Mutations in a nanobody modelled against ThiS

The target was the thiamine biosynthesis protein ThiS from Actinobacteria bacterium RBG_13_35_12.

Target sequence: MLRIDLKFAGYFRKFIKEEKEYIKISLENPSTVRDILTNFDIDFRKIKVKPIIIVNGHVYSLDYVVKDGDEVILMNMMSGG

Starting nanobody, numbered sequentially along the chain: QVQLQESGGGLVQAGGSLRVSCAASGRNSNLKAMAWFRQAPGKEREFLAAMKIHNVRVYGDSVRGRFTISRDYAKNSVDLQLDGLRPEDTAVYYCAASRKTGKGLSSSDLEYWGQGTQVTVSS

In silico complex, binder last:
């Protein structure tokens, strides 16, 4: 059983209505952040911003496989280009 | 239509445990989420936990570590184990479900609701 904390920040705050710092998620198997997010009705093909994942202060893509105890932040990349 | 029936409520002493169950019947093959909420007198309905696709389990902050959501595939039910109960946990516990994965944390996103089961915790 993997336990993680997930936070929606920036642009992605709109996909959660609760004023929570983190959402507590339990998983039976290792999963990518992309797979976890299928539970939150996010259609990445329709979103104009680029998502990034911050785990314990490090930047990853949606293909990051979570580990037990991870604190995962989903936010938008602020690109100049 | 999907029909939801809660069971397992009752009176329990503080520090005790209780298991509430939510059985789904009818045309329930498309359910993507089943969730537990509670409502105490004079309070707004509070999210407790949800079972989503791929056995993803989501918990409200106030019950983290005390309540455990699980699925019983044989009974087609979603259960909530209530441990370390306190008088402030006294409430009507509601099962809800949706055919969409949705946000799942807001009562407004759930399509089907059970009648509720009373949990009363004495001091």
């Amino acid at each position: 059983m993997l336990r993680i904390d997930l936070k929606f920040a920036g642009y992605f705050r709109k996909f959660i209505k609760e004023e929570k710092e983190y959402i507590k998620i339990s998983l039976e198997n290792p999963s990518t952040v992309r797979d976890i997010l299928t539970n939150f009705d996010i259609d990445f093909r329709k979103i104009k911003v680029k998502p990034i994942i911050i785990v314990n202060g490090h930047v990853y893509s949606l293909d990051y496989v979570v580990k037990d105890g991870d604190e995962v932040i989903l936010m938008n990349m602020m690109s100049g280009g | 239509q999907v029909q939801l029936q809660e069971s397992g409520g009752g009176l329990v002493q503080a520090g005790g445990s209780l298991r509430v169950s939510c059985a789904a019947s009818g045309r329930n093959s498309n359910l993507k989420a089943m969730a537990w909420f509670r409502q105490a007198p004079g309070k707004e309905r509070e999210f407790l936990a949800a079972m989503k696709i791929h056995n993803v389990r989501v918990y409200g902050d106030s019950v983290r570590g005390r309540f455990t959501i699980s699925r019983d595939y044989a009974k087609n039910s979603v259960d909530l184990q209530l441990d370390g109960l306190r008088p402030e946990d006294t409430a009507v516990y509601y099962c809800a479900a949706s055919r969409k994965t949705g946000k799942g944390l807001s009562s407004s996103d759930l399509e089907y609701w059970g009648q509720g089961t009373q949990v009363t915790v004495s001091s």

All structures were predicted, and each mutation's effect was inferred from a computed score for the interface, not from measurement.

The first candidate, K52M, R57T and L105I, came out behind the starting design in the prediction. Neither sequence could be placed reliably on the target, so no contacts explained the difference.

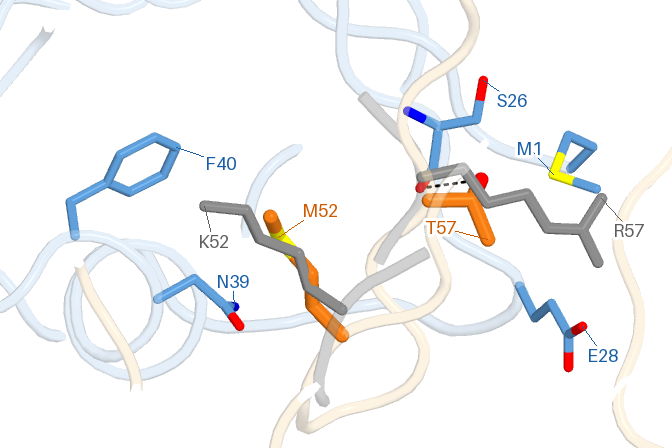
R57T and K52M near target Ser26 and Asn39, with old side chains gray, new ones orange and target residues blue. Throughout, dashed lines are the polar contacts of just the one model drawn; the text counts only contacts that most of the models share.

With K52L, R57M and T101V, computed binding went up, and this became the best design so far. A defined complex emerged. In CDR2, Leu52 lay against target Asn39, while Met57 rested on target Met1, Ser26 and Leu27 and formed a backbone hydrogen bond with Ser26. In CDR3, Val101 contacted target Asn39 and Asp41. Nonpolar side chains may have been easier to bury here than the charged and polar originals, although their separate contributions were unknown.

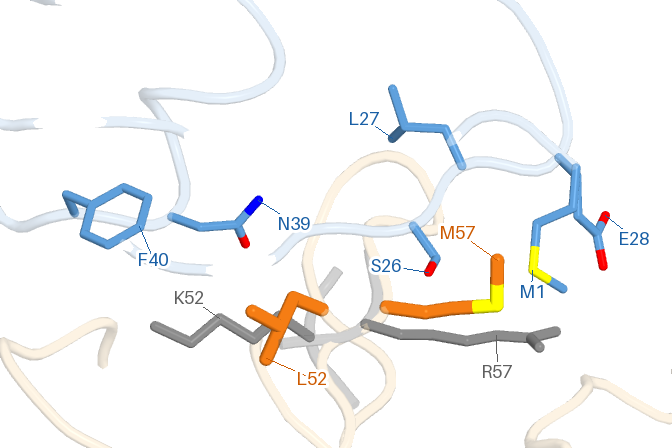
R57M and K52L beside target Met1, Ser26, Leu27 and Asn39.

I53Y, H54N and G104E were predicted to weaken binding greatly. Ile53 had packed against target Asn39 and hydrogen-bonded to it through the backbone, His54 had leaned on target Asp35, and Gly104 had grazed target Lys17. The docking became uncertain, perhaps because tyrosine was too large beside the target's helix.

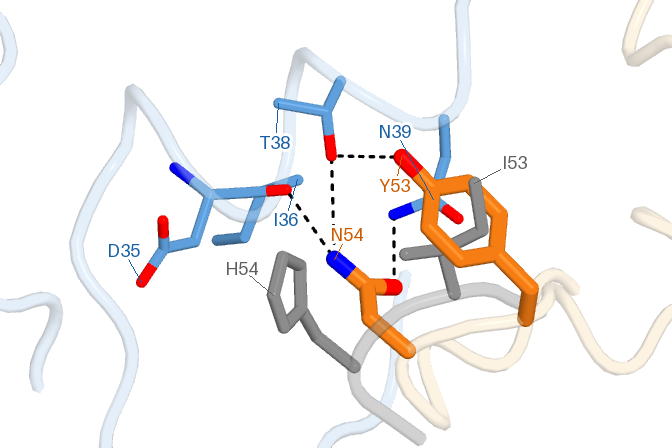
H54N and I53Y near target Asp35, Thr38 and Asn39.

A candidate carrying L52K, K103R and D109N was inferior by the score and had no dependable binding mode. Leu52 had covered target Asn39, while target Lys17 had made a backbone hydrogen bond with Lys103 and a salt bridge with Asp109. Neutral asparagine could not supply that charge pairing, a possible contributor to the decline.

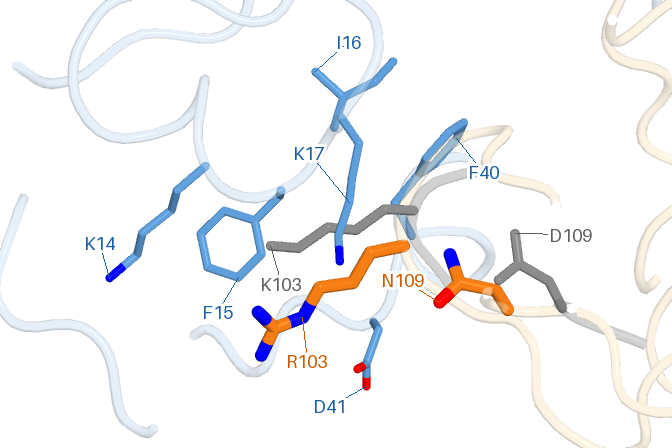
K103R and D109N with target Lys17, Phe40 and Asp41.

Computed binding went down with M57R and G102L, and the complex was no longer well defined. Gly102 had only brushed target residues 39 to 41, whereas Met57 had lain closely against target Met1, Ser26 and Leu27. That largely nonpolar patch probably suited methionine better than charged arginine.

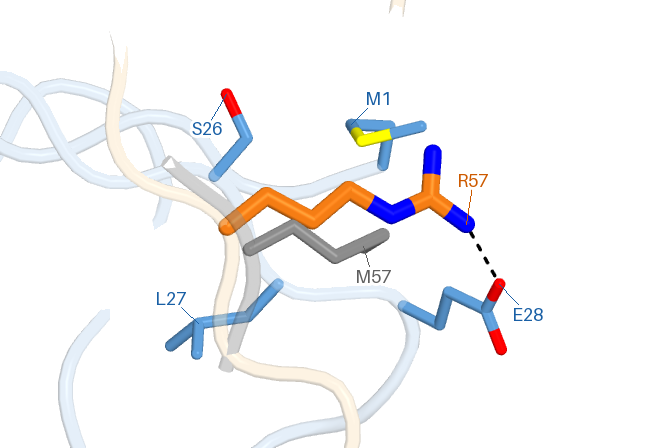
M57R beside target Met1, Ser26 and Leu27.

Y59G, S106E and S108V were predicted to bind worse. Glu106 formed salt bridges with target Lys17 and Lys20, where serine had only skimmed Lys17, but positions 59 and 108 lost their light contacts with target Ser26 and Lys17. The nanobody also shifted, separating Met57 from target Leu27, Val101 from target Asp41 and Asp109 from its salt bridge. The new charge pairs apparently did not offset these losses.

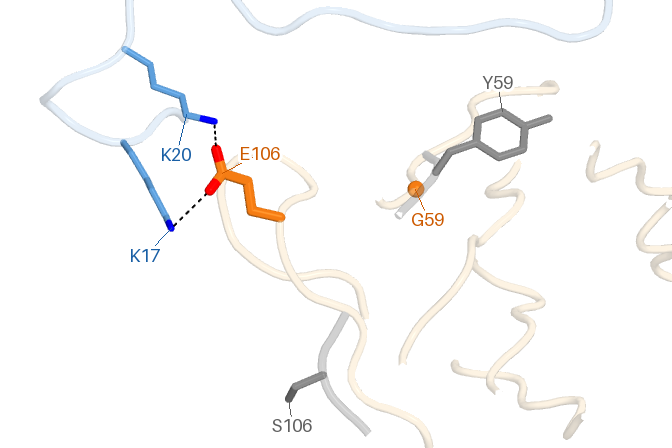
S106E and Y59G with target Lys17 and Lys20, the old binder overlaid on the new pose.

The pair L52S and D109G came out far behind in the prediction, without a credible placement. Both shortened an interacting side chain, removing the leucine on target Asn39 and the carboxylate paired with target Lys17. These same positions had been altered together before, so their roles remained entangled.

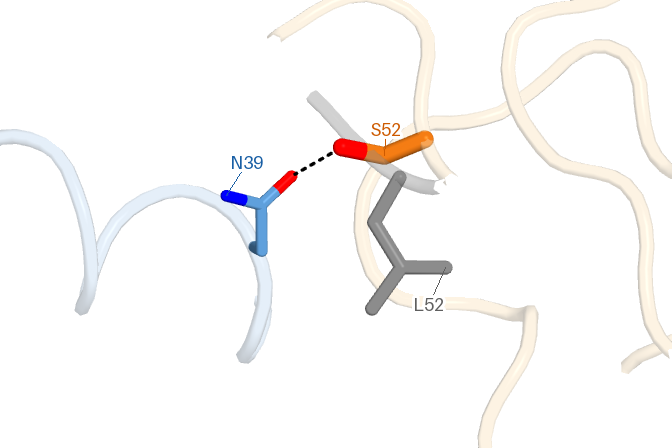
L52S next to target Asn39.

M57H, Y59H and S108G lowered computed binding and left the orientation unresolved. Tyr59 and Ser108 had made only glancing contacts, so the likelier cause was the loss of Met57, whose flexible side chain may have fitted target Met1 and Leu27 better than a rigid, polar ring.

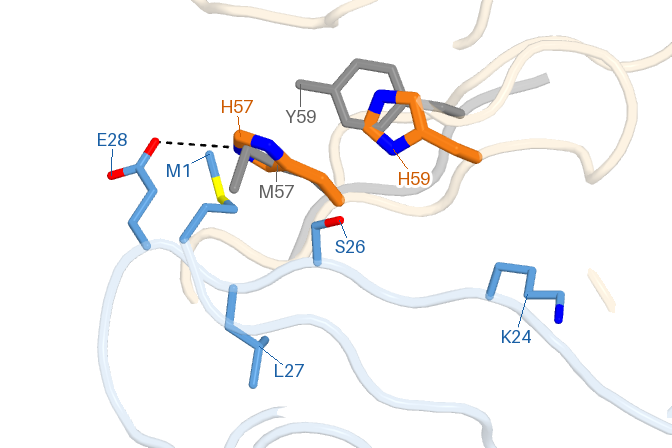
M57H and Y59H near target Lys24, Ser26 and Leu27.

R99L with G102R was far superior by the score and became the best design so far. The contacts explained little of this. Position 99 had no persistent target contact before or after, and Arg102 skirted target Asn39, Phe40 and Asp41 as glycine had. Val101 did gain packing on target Phe40, which suggested an indirect effect through the shape of CDR3.

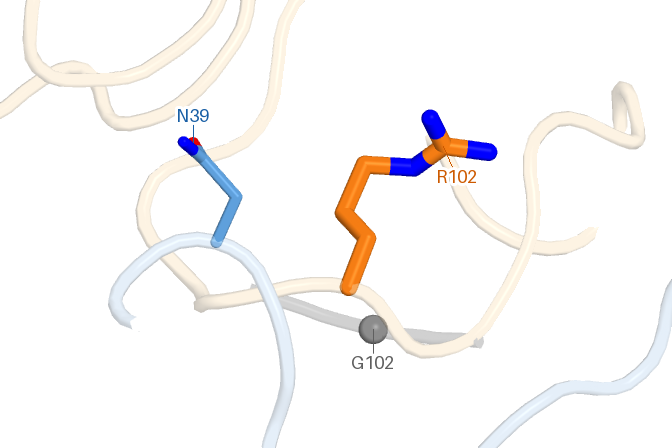
G102R near target Asn39.

Against this new reference, G104F and L105M were predicted to weaken binding. Position 104 exchanged a marginal contact with target Lys17 for one with Asn39, and Met105 just reached target Glu18, where leucine had made no lasting contact. Two large hydrophobic side chains thus found little to bury against, and losing glycine may have constrained the loop.

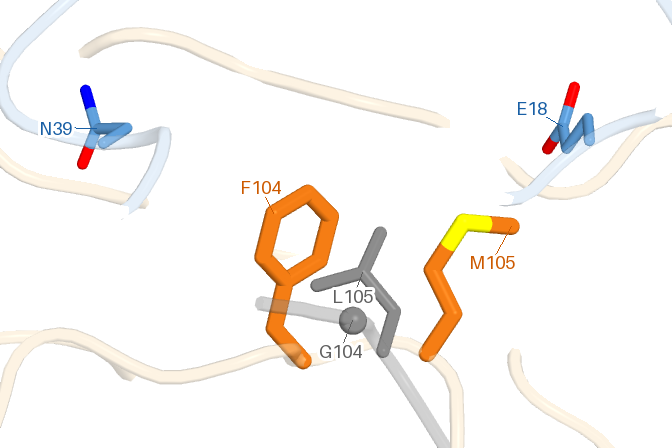
G104F and L105M with target Glu18 and Asn39, the old binder overlaid on the new pose.

Computed binding fell sharply with I53R, V56L and K103N, and no clear complex remained. Ile53 had sat on target Thr38 and Asn39, Val56 among target Ile25, Leu27 and Ile36, and Lys103 by now against target Asp41. A long, charged arginine or a larger leucine could have disturbed the close fit of CDR2.

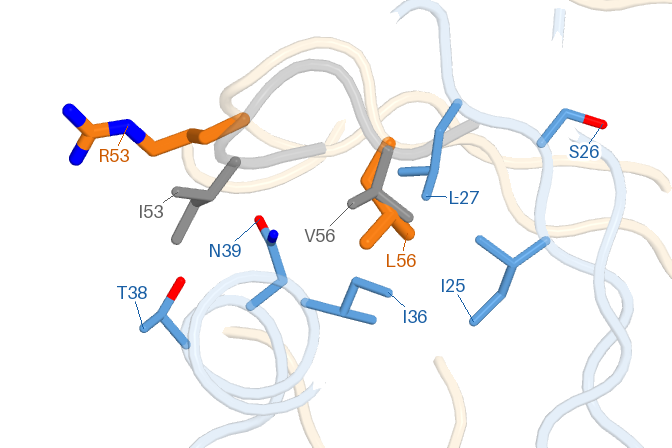
V56L and I53R with target Ile25, Leu27, Ile36, Thr38 and Asn39.

V56L, G104F and L105M together were predicted to bind far worse. The two CDR3 mutations alone had cost less and preserved a docked complex, so the additional decline and the uncertain placement could be assigned to V56L. Valine seemed the better size for the hydrophobic cluster of target Ile25, Leu27 and Ile36.

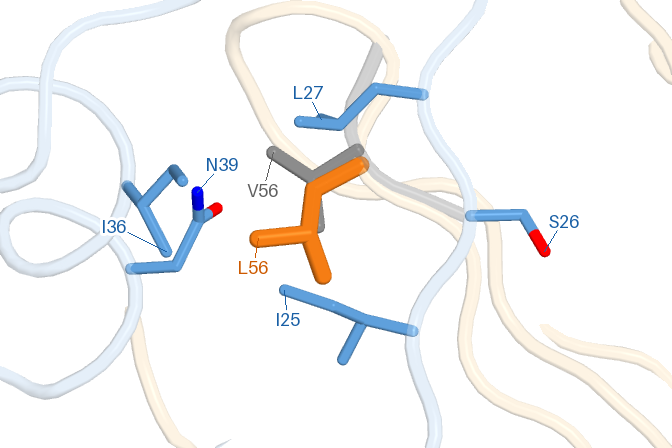
V56L among target Ile25, Leu27 and Ile36.

The candidate with H54G, V56L and L105M came out behind in the prediction. Leu56 retained valine's hydrophobic partners, showing that it could be accommodated, though perhaps less comfortably. Gly54 gave up histidine's packing on target Asp35 and Thr38, while Met105 gained a hydrogen bond to target Glu18 involving the backbone.

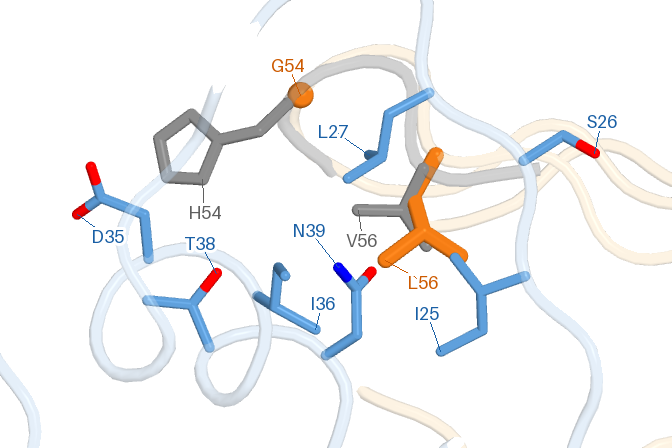
V56L and H54G with target Ile25, Leu27, Asp35, Ile36 and Thr38.

H54G, K103N and L105M were predicted to strengthen binding and were carried forward. Gly54 again made no stable contact. Position 103 left target Asp41, with asparagine packing on target Phe40 and forming a backbone hydrogen bond with Asn39. Met105 now settled against target Ile16, Glu18 and Ile23, a largely nonpolar site suited to its long side chain. Tyr59 gained a backbone hydrogen bond with target Lys24, although Val56 lost contact with target Ile25 and Val101 with target Phe40. The preceding candidate had shared H54G and L105M, so the advantage over it lay in Asn103, the retained Val56, or both.

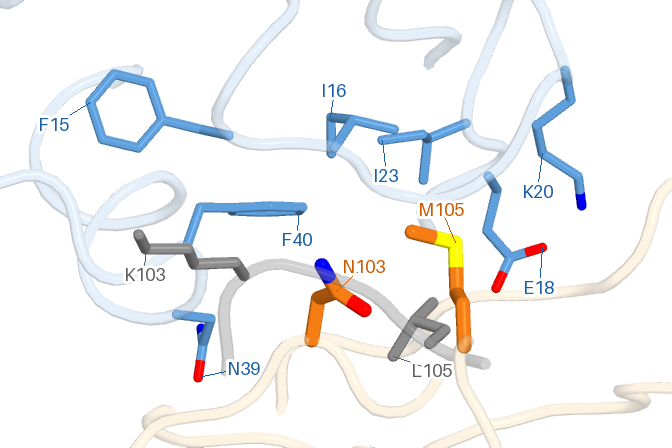
K103N and L105M with target Ile16, Glu18, Ile23, Asn39 and Phe40, the old binder overlaid on the new pose.

I53R, N55G and V56I were markedly inferior by the score, and the docking lost definition. Asn55 had been peripheral, near target Ser26 and Glu28, but Ile53 had engaged target Thr38 and Asn39, and Val56 target Leu27 and Ile36. Enlarging the residues at 53 and 56 may again have crowded CDR2.

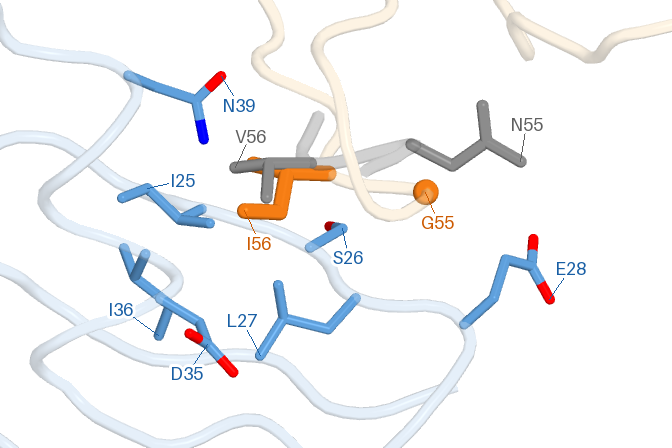
V56I and N55G near target Ser26, Leu27, Glu28 and Ile36.

With V101R and M105H, computed binding dropped steeply and the nanobody had no settled position. Val101 had rested on target Asn39, and Met105 on target Ile16, Glu18 and Ile23. Both replacements put polar groups where nonpolar ones had packed, and either could have been responsible.

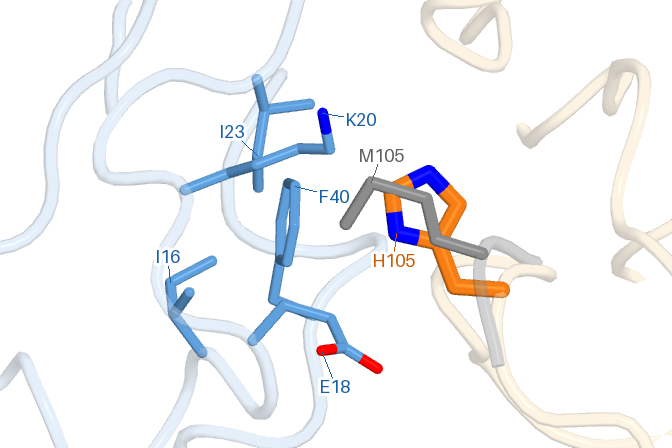
M105H near target Ile16, Glu18 and Ile23.

The best design overall carried K52L, H54G, R57M, R99L, T101V, G102R, K103N and L105M. It had a confidently modelled interface and was predicted to bind far better than the starting nanobody.

Final sequence: QVQLQESGGGLVQAGGSLRVSCAASGRNSNLKAMAWFRQAPGKEREFLAAMLIGNVMVYGDSVRGRFTISRDYAKNSVDLQLDGLRPEDTAVYYCAASLKVRNGMSSSDLEYWGQGTQVTVSS

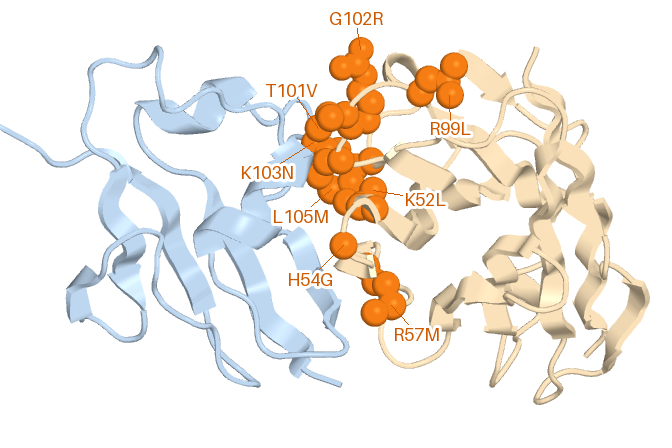
The final complex, with the target pale blue, the nanobody pale orange and side chains differing from the start as orange spheres.

For this target, the predictions favored nonpolar packing supported by backbone hydrogen bonds. Around target Thr38 and Asn39, they favored the binder's aliphatic Leu52, Ile53 and Val101, with the compact, polar Asn103 reaching target Asn39 and Phe40. A small Val56 suited target Leu27 and Ile36. Flexible methionines served at binder position 57, over target Met1, Ser26 and Leu27, and at 105, over target Ile16, Glu18 and Ile23. Binder Val58 also covered target Ile23, the backbones of Met57 and Tyr59 bonded to the target's strand, and the acidic Asp109 paired with target Lys17. Framework Arg64 lay against target Lys24 despite their like charges, but was never varied.

The predictions disfavored candidates with larger residues at binder positions 53 and 56, polar or charged replacements at 52, 57, 101 and 105, no acid at 109, or added salt bridges that came with a displaced interface. Most of these preferences rested on combined mutations, and only the cost of V56L was isolated.